The starting design is an 84-residue minibinder that sits against a ROK family protein from the Parcubacteria group, laying one strand alongside a strand of the target and its helix against a target helix.

Target sequence: MYKLGIDVGGTKIKAILLDNKSKPHFAFNIATPKNKKAFLKNLESEIKNIIQKYKISGIGVGLPGIIDMKHGILIKSPNLPFLNNWQARKLFSRFSKNIAIDNDSRCFLRAEATLDVGHRYKNIVALTIGTGIGGGIMIDKKIYCGKNFSTGEFGHMIIDGKKTFEKLGARKTVLNLKKRNEIIGISVANLINAFNPEIVILGGGGIFSGDIKIKSVKKTASKFIMSPLAKNTPVVKGKLGENSQAIGAALLLK

Starting binder sequence: PRPGEILRVQEVPVESGGMRFVLEIVVEGSENPDLLRYSARIIDERGNVWKYERLVPKDDPDNDRYVLRVLRDYVRRIVEAARS

Predicted complex (target, then binder):
Amino acid sequence: MYKLGIDVGGTKIKAILLDNKSKPHFAFNIATPKNKKAFLKNLESEIKNIIQKYKISGIGVGLPGIIDMKHGILIKSPNLPFLNNWQARKLFSRFSKNIAIDNDSRCFLRAEATLDVGHRYKNIVALTIGTGIGGGIMIDKKIYCGKNFSTGEFGHMIIDGKKTFEKLGARKTVLNLKKRNEIIGISVANLINAFNPEIVILGGGGIFSGDIKIKSVKKTASKFIMSPLAKNTPVVKGKLGENSQAIGAALLLK
Amino acid sequence: PRPGEILRVQEVPVESGGMRFVLEIVVEGSENPDLLRYSARIIDERGNVWKYERLVPKDDPDNDRYVLRVLRDYVRRIVEAARS
Repeated sequence: MYKLGIDVGGTKIKAILLDNKSKPHFAFNIATPKNKKAFLKNLESEIKNIIQKYKISGIGVGLPGIIDMKHGILIKSPNLPFLNNWQARKLFSRFSKNIAIDNDSRCFLRAEATLDVGHRYKNIVALTIGTGIGGGIMIDKKIYCGKNFSTGEFGHMIIDGKKTFEKLGARKTVLNLKKRNEIIGISVANLINAFNPEIVILGGGGIFSGDIKIKSVKKTASKFIMSPLAKNTPVVKGKLGENSQAIGAALLLK
Repeated sequence: PRPGEILRVQEVPVESGGMRFVLEIVVEGSENPDLLRYSARIIDERGNVWKYERLVPKDDPDNDRYVLRVLRDYVRRIVEAARS
């Protein structure tokens, strides 16, 4: 039996099957539909096509935005507003009794921490930098979710007077690439100062496109890291590639 | 196969709801040595293009039939959306 992981993105929906050794067995992507009716129809059809061929043990789902984890509801998704208040667990429960849902950026952290660059670390900060900025925190080998499963909203830190990290650091920033990289470095330093992680893992389209330079980010961060003991904290790219969030979604399943 | 090594290229005509399409299918090695990449372009008579991609187990003899069924299902959904 396979774990099905689904990453619901603003541009693409990605899915992956993991075997019992967490190795990829099957994957797909489709363009994210632009309205709710088409979104649900295409998503349901793709799940049906997978289940007709493969026996699944459950469905793990990474969603963009704020999730009511108790009820499995996507409360708010700025990138997909037609999905606001979507009863996501209810839809997926039609296909499996074993459903797990989390925020897309925490799925990125889960994948890299379990299977790749983070696997030997217990205290990790992750950032996803693309159209928006998300993140996650692992403390003592456990992803920290907080009271309401709303942790990791690092894009909403205020870092330049009135402006958020996301406003200044995400893809549609008004800053040139040099200043965008500096803002990311400042934010990394803030997170290192606040959490003292063993490693910072960066992902998302801005990192994989090459627009964001790890060397530049580290150089700026070093100027603002307070503790001499933290100056050499590794800052690295995630290595699981474009399916890392779908992998992390599958890994939500027991 | 090596990543990106092309193993097969196919064109498959499909009709659905009175509309005609061509499926352009490329089968190639993926970055995972145990998986093949099926990349498809669904092209209607006006030149509109829908893209499809799947990674499938390299040693499954049912891959072509499965992918074609999924692609035909996708064409039916495209036709249905155009009529709503």

The binder's fourth strand runs beside the target strand spanning His25 to Ile30, while its helix faces the target helix that carries Lys41, Asn42, Ser45, Glu46, Asn49 and Lys53. All structures and effects on binding described here are computed rather than measured. Each candidate is made from, and compared with, the best design so far, called the parent.

The first candidate carries A81E, near the end of the binder's helix, where Ala81 has no stable contact with the target. With this mutation, affinity for the target is predicted to increase. The new Glu81 only grazes target Ala38, so direct contact explains little. One possibility is that a negative charge suits the neighbourhood of target Lys37 and Lys41, although no new salt bridge appears. A81E is carried forward.

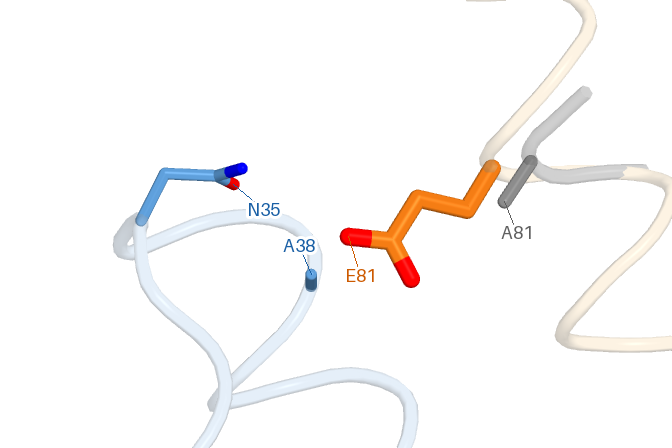
The A81E mutation beside target Asn35 and Ala38, with the old side chain in gray, the new one in orange and target residues in blue. In every panel, a dashed line is a polar contact in that particular model; some don't hold up in repeat predictions, and the text doesn't count them.

P57E replaces a proline in the binder's fourth strand that rests against target His25. On this prediction, the mutation would make binding much weaker. The candidate cannot be placed on the target with confidence, so no contacts can be assigned to Glu57. A flexible, charged side chain may be a poor substitute for the compact ring that meets the histidine. The parent is retained.

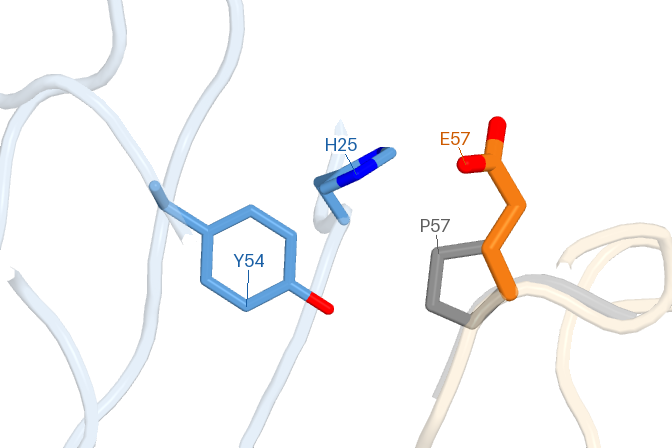
The P57E variant laid onto the parent's pose, with target His25 and Tyr54.

In the same strand, L55Y alters a residue that lies against target Ala27 and forms a backbone hydrogen bond with it. For this variant, predicted affinity rises relative to the parent. Tyr55 preserves both interactions, and the contacts alone do not account for the gain. Tyrosine is generally well suited to β-strands, and it may steady the pairing or cover the alanine more fully. L55Y joins A81E in the parent.

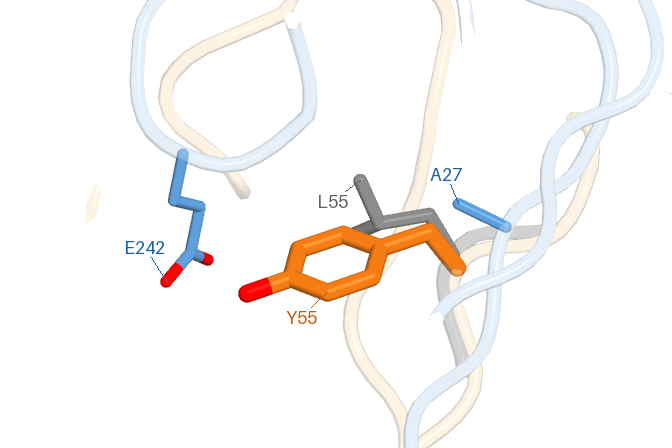
The L55Y mutation, shown with target Ala27 and Glu242.

P57G removes the ring that binder Pro57 sets against target His25 and leaves no side chain in its place. In that event, affinity is expected to decrease sharply. Gly57 scarcely reaches the histidine, although binder Leu35 picks up contact with target Pro24. Since glutamate and glycine both fare badly, the likely cause is the loss of proline itself, which supplies a packing surface and restrains the backbone. Pro57 stays.

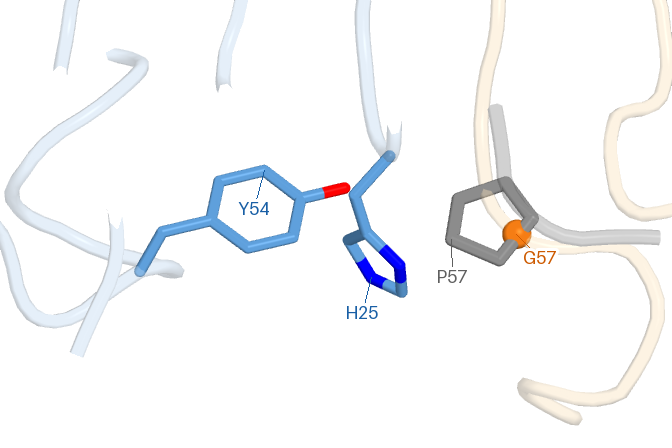
The P57G mutation, shown with target His25 and Tyr54.

Y52H changes a residue of the binder's fourth strand that has no persistent partner on the target. As modelled, the mutation would make binding stronger. His52 lightly touches target Ile30 and Glu46. In addition, binder Glu53 gains a backbone hydrogen bond with target Asn29, and binder Tyr66 recovers the contact with target Phe26 that it has in the starting design. The smaller ring plausibly lets the strands pair over a longer stretch. The parent becomes A81E+L55Y+Y52H.

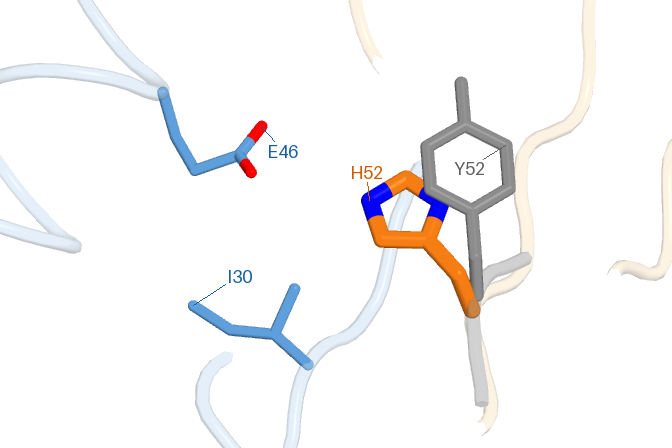
The Y52H mutation, shown with target Ile30 and Glu46.

K51E reverses the charge of the adjacent binder residue, Lys51, which does not steadily engage the target. For this variant, computed affinity stays about level with the parent's. Glu51 finds no partner either, suggesting that the sign of the charge matters little at this position. The mutation is not kept.

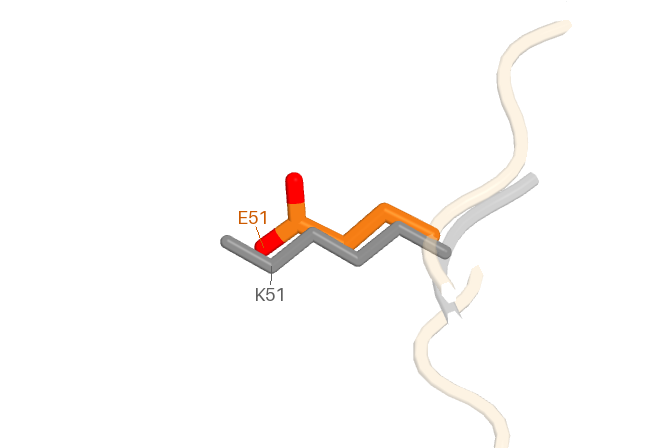
The K51E mutation, with no target residue close enough to be drawn.

Y55R puts arginine in place of binder Tyr55, which packs against target Ala27 and pairs with its backbone. With this change, affinity is predicted to decrease. Arg55 keeps both interactions and even adds a salt bridge to target Glu242, but binder Glu53 now lies close to that same negative charge. Repulsion may offset the new bridge, or the aromatic ring may simply suit this site better than either arginine or leucine. An added salt bridge is evidently no guarantee of improvement, and Tyr55 remains.

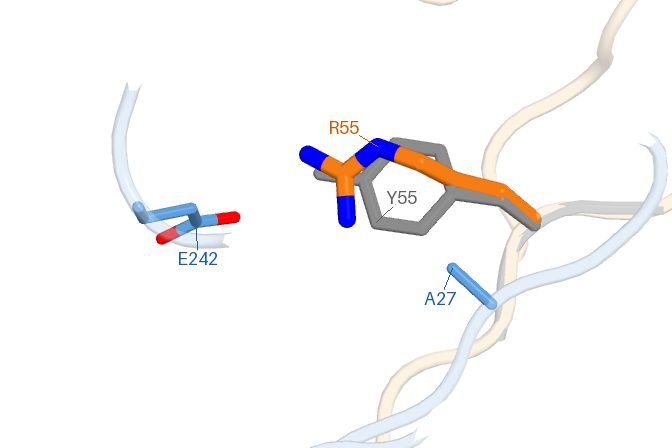
The Y55R mutation, shown with target Ala27 and Glu242.

On the binder's helix, Y66L replaces a tyrosine that lies against target Phe26, Asn49 and Lys53 and hydrogen bonds to the backbone of Asn49. On this prediction, binding would be far weaker. Leu66 retains only the contact with Lys53. Binder Asp62 loses its salt bridge to that lysine, and binder Asp73 and Glu81 lose the hydrogen bonds they make in the parent to target Asn49 and Asn42, respectively. A new hydrogen bond from binder Arg77 to target Ser45 does not compensate. Leucine seems too short to span the target's strand and helix, which may unsettle the whole binder helix. The parent stands.

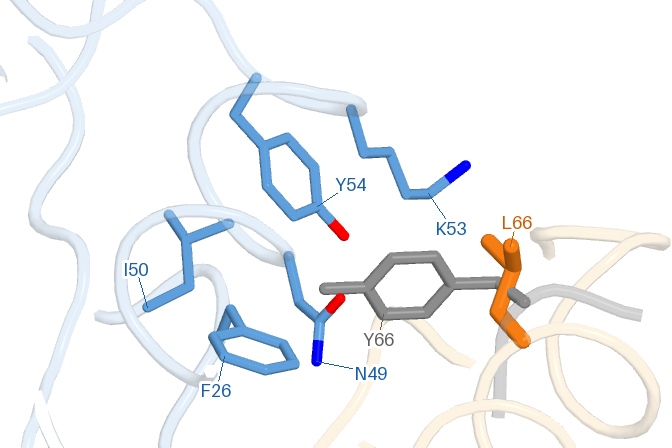
The Y66L mutation among target Phe26, Asn49, Ile50, Lys53 and Tyr54.

Two turns along the binder's helix, D73S shortens the aspartate that hydrogen bonds to target Asn49. For this variant, predicted affinity falls relative to the parent. Ser73 merely brushes target Ser45 and Asn49, while binder Arg77 gains a hydrogen bond to Ser45. Serine is polar but probably lacks the reach to replace the carboxylate's bond, and Asp73 is kept.

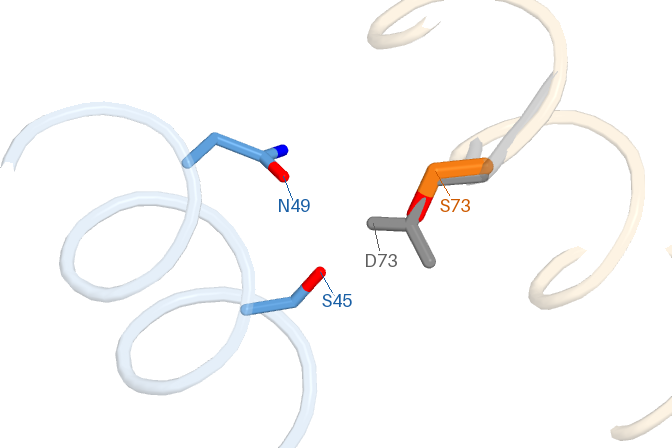
The D73S mutation, shown with target Ser45 and Asn49.

R77D reverses the charge of a residue in the binder's helix that stretches across target Lys41, Asn42 and Ser45, hydrogen bonds to Asn42 and forms a salt bridge with Glu46. In the event of this mutation, affinity is expected to decrease steeply. Asp77 touches Lys41 and hydrogen bonds to Ser45, but the salt bridge and the bond to Asn42 are gone. Elsewhere, binder Arg54 leaves target Phe26, binder Glu81 trades its hydrogen bond to target Asn42 for one to Asn35, and binder His52 and Tyr74 settle against target Ile30 and Asn42, respectively. These adjustments apparently cannot replace a long, positive side chain facing an acidic residue. The parent is unchanged.

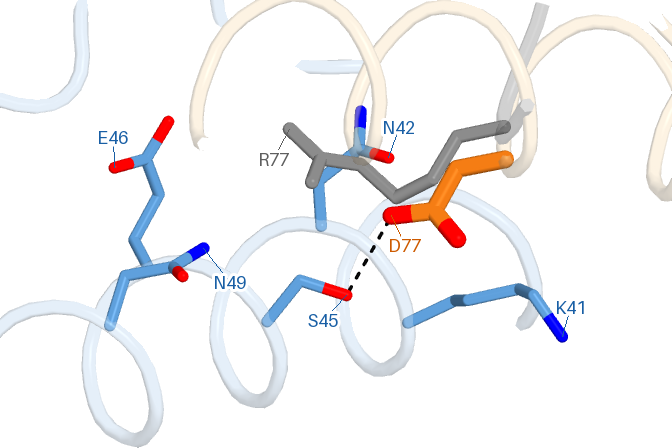
The R77D mutation, shown with target Lys41, Asn42, Ser45, Glu46 and Asn49.

S84A removes the hydroxyl from the binder's C-terminal residue, which makes only glancing contact with target Lys37. As computed, binding would be essentially no different. Ala84 has no lasting contact with the target, so the original touch probably contributes little. The mutation is not adopted.

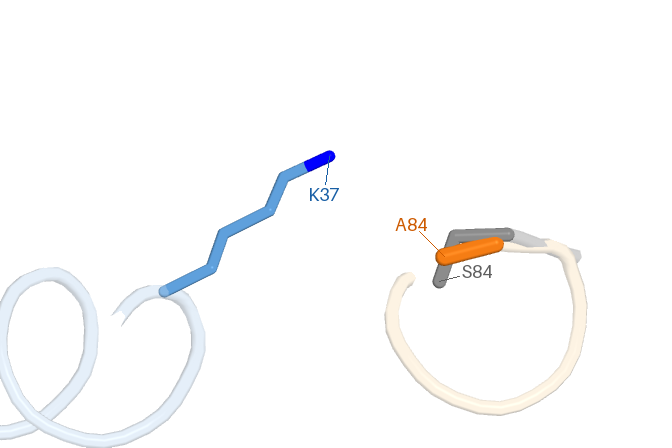
The S84A mutation, shown with target Lys37.

In the binder's third strand, L35F enlarges a leucine that rests on target His25. For this variant, predicted affinity falls far below the parent's. No reliable bound arrangement emerges, which leaves the cause uncertain. The rigid phenyl ring may be too bulky for a site where binder Pro57 also meets the histidine. Leu35 is retained.

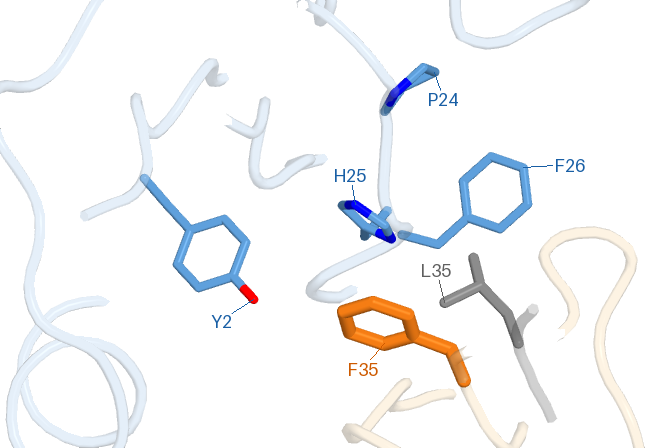
The L35F mutation, shown with target Tyr2, Pro24, His25 and Phe26.

D73V places a branched, nonpolar side chain where binder Asp73 hydrogen bonds to target Asn49. With this mutation, affinity is predicted to decrease. Val73 only skims target Ser45, binder Tyr66 loses both its packing and its hydrogen bond with Asn49, and binder Arg54 parts from target Phe26. Binder Glu53 approaches the like charge of target Glu242, although binder Tyr74 gains packing and a hydrogen bond with target Glu46. Serine and valine both give up the aspartate's bond to Asn49, making that loss the likeliest shared cause. Asp73 again stays.

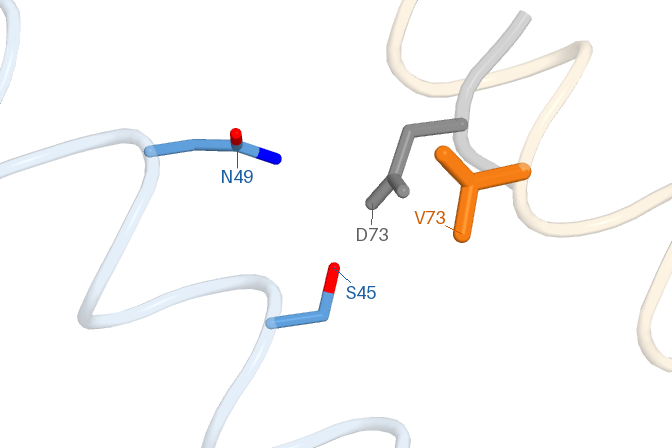
The D73V mutation, shown with target Ser45 and Asn49.

R54M exchanges an arginine in the binder's fourth strand that lies on target Phe26 and Phe28 and forms a salt bridge with Glu46. On this prediction, the mutation would make binding stronger. Met54 keeps only the contact with Phe26, but binder His52 now packs against target Phe28, Ile30 and Glu46. A neutral, flexible side chain probably suits this aromatic patch and may leave room for the histidine to settle in. Whether the benefit depends on His52 is untested. R54M is carried forward.

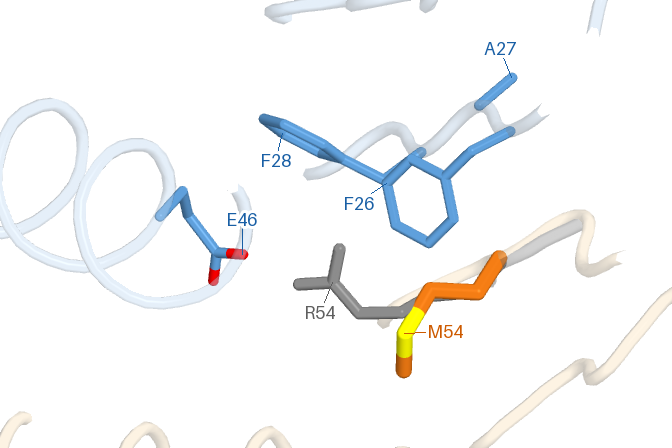
The R54M mutation, shown with target Phe26, Ala27, Phe28 and Glu46.

Y66F removes the hydroxyl of binder Tyr66, the residue that contacts target Phe26, Asn49 and Lys53 and hydrogen bonds to the Asn49 backbone. For this variant, modelled affinity stays roughly level with the parent's. Phe66 loses the hydrogen bond but preserves all of the packing. Set beside Y66L, this suggests that the aromatic ring matters much more than its hydroxyl. The parent keeps Tyr66.

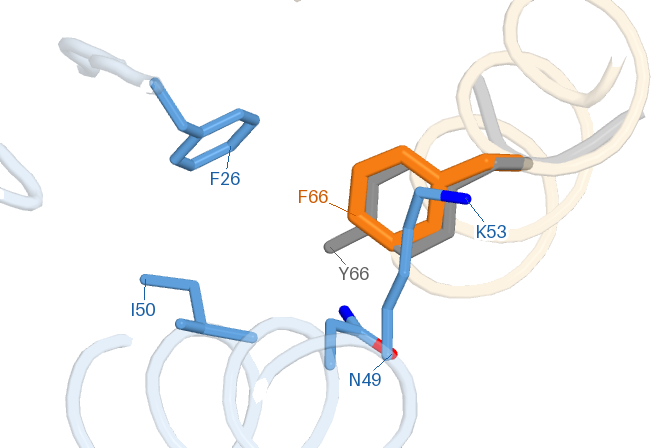
The Y66F mutation among target Phe26, Asn49, Ile50 and Lys53.

The best design overall is Y52H+R54M+L55Y+A81E. Its interface is modelled with confidence, and it is predicted to bind far better than the starting design.

Final binder sequence: PRPGEILRVQEVPVESGGMRFVLEIVVEGSENPDLLRYSARIIDERGNVWKHEMYVPKDDPDNDRYVLRVLRDYVRRIVEEARS

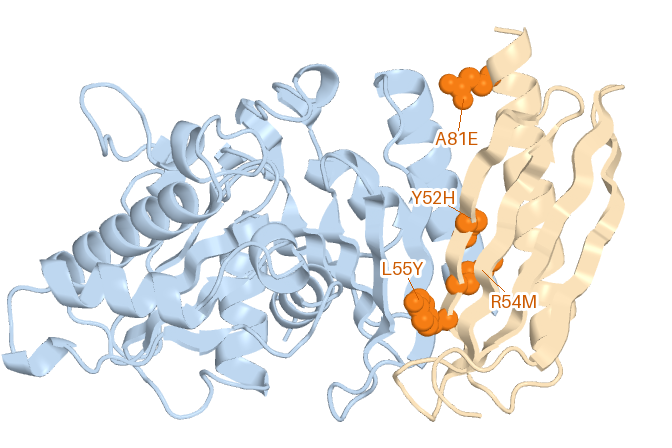
The final complex, with the target in pale blue, the binder in pale orange and the side chains that differ from the start as orange spheres.

Against this target, the predictions favor a binder whose strand pairs with the backbone of target Ala27 and Asn29, through binder positions 55 and 53. Along that strand they prefer histidine to tyrosine at 52, methionine to arginine at 54 beside the target's phenylalanines, and tyrosine to leucine or arginine at 55. Target His25 is best met by binder Leu35 and Pro57. On the binder's helix, they favor an aromatic ring at 66 to span target Phe26, Asn49 and Lys53, an aspartate at 73 to hydrogen bond to Asn49, a long, positive side chain at 77 to reach Glu46, and glutamate over alanine at 81.

The changes tried at binder positions 51 and 84, like removal of the hydroxyl at 66, make little predicted difference. The predictions argue against a bulky ring at 35, loss of the proline at 57, a smaller aliphatic residue at 66, a side chain at 73 that cannot bond to target Asn49, and a short acidic residue at 77.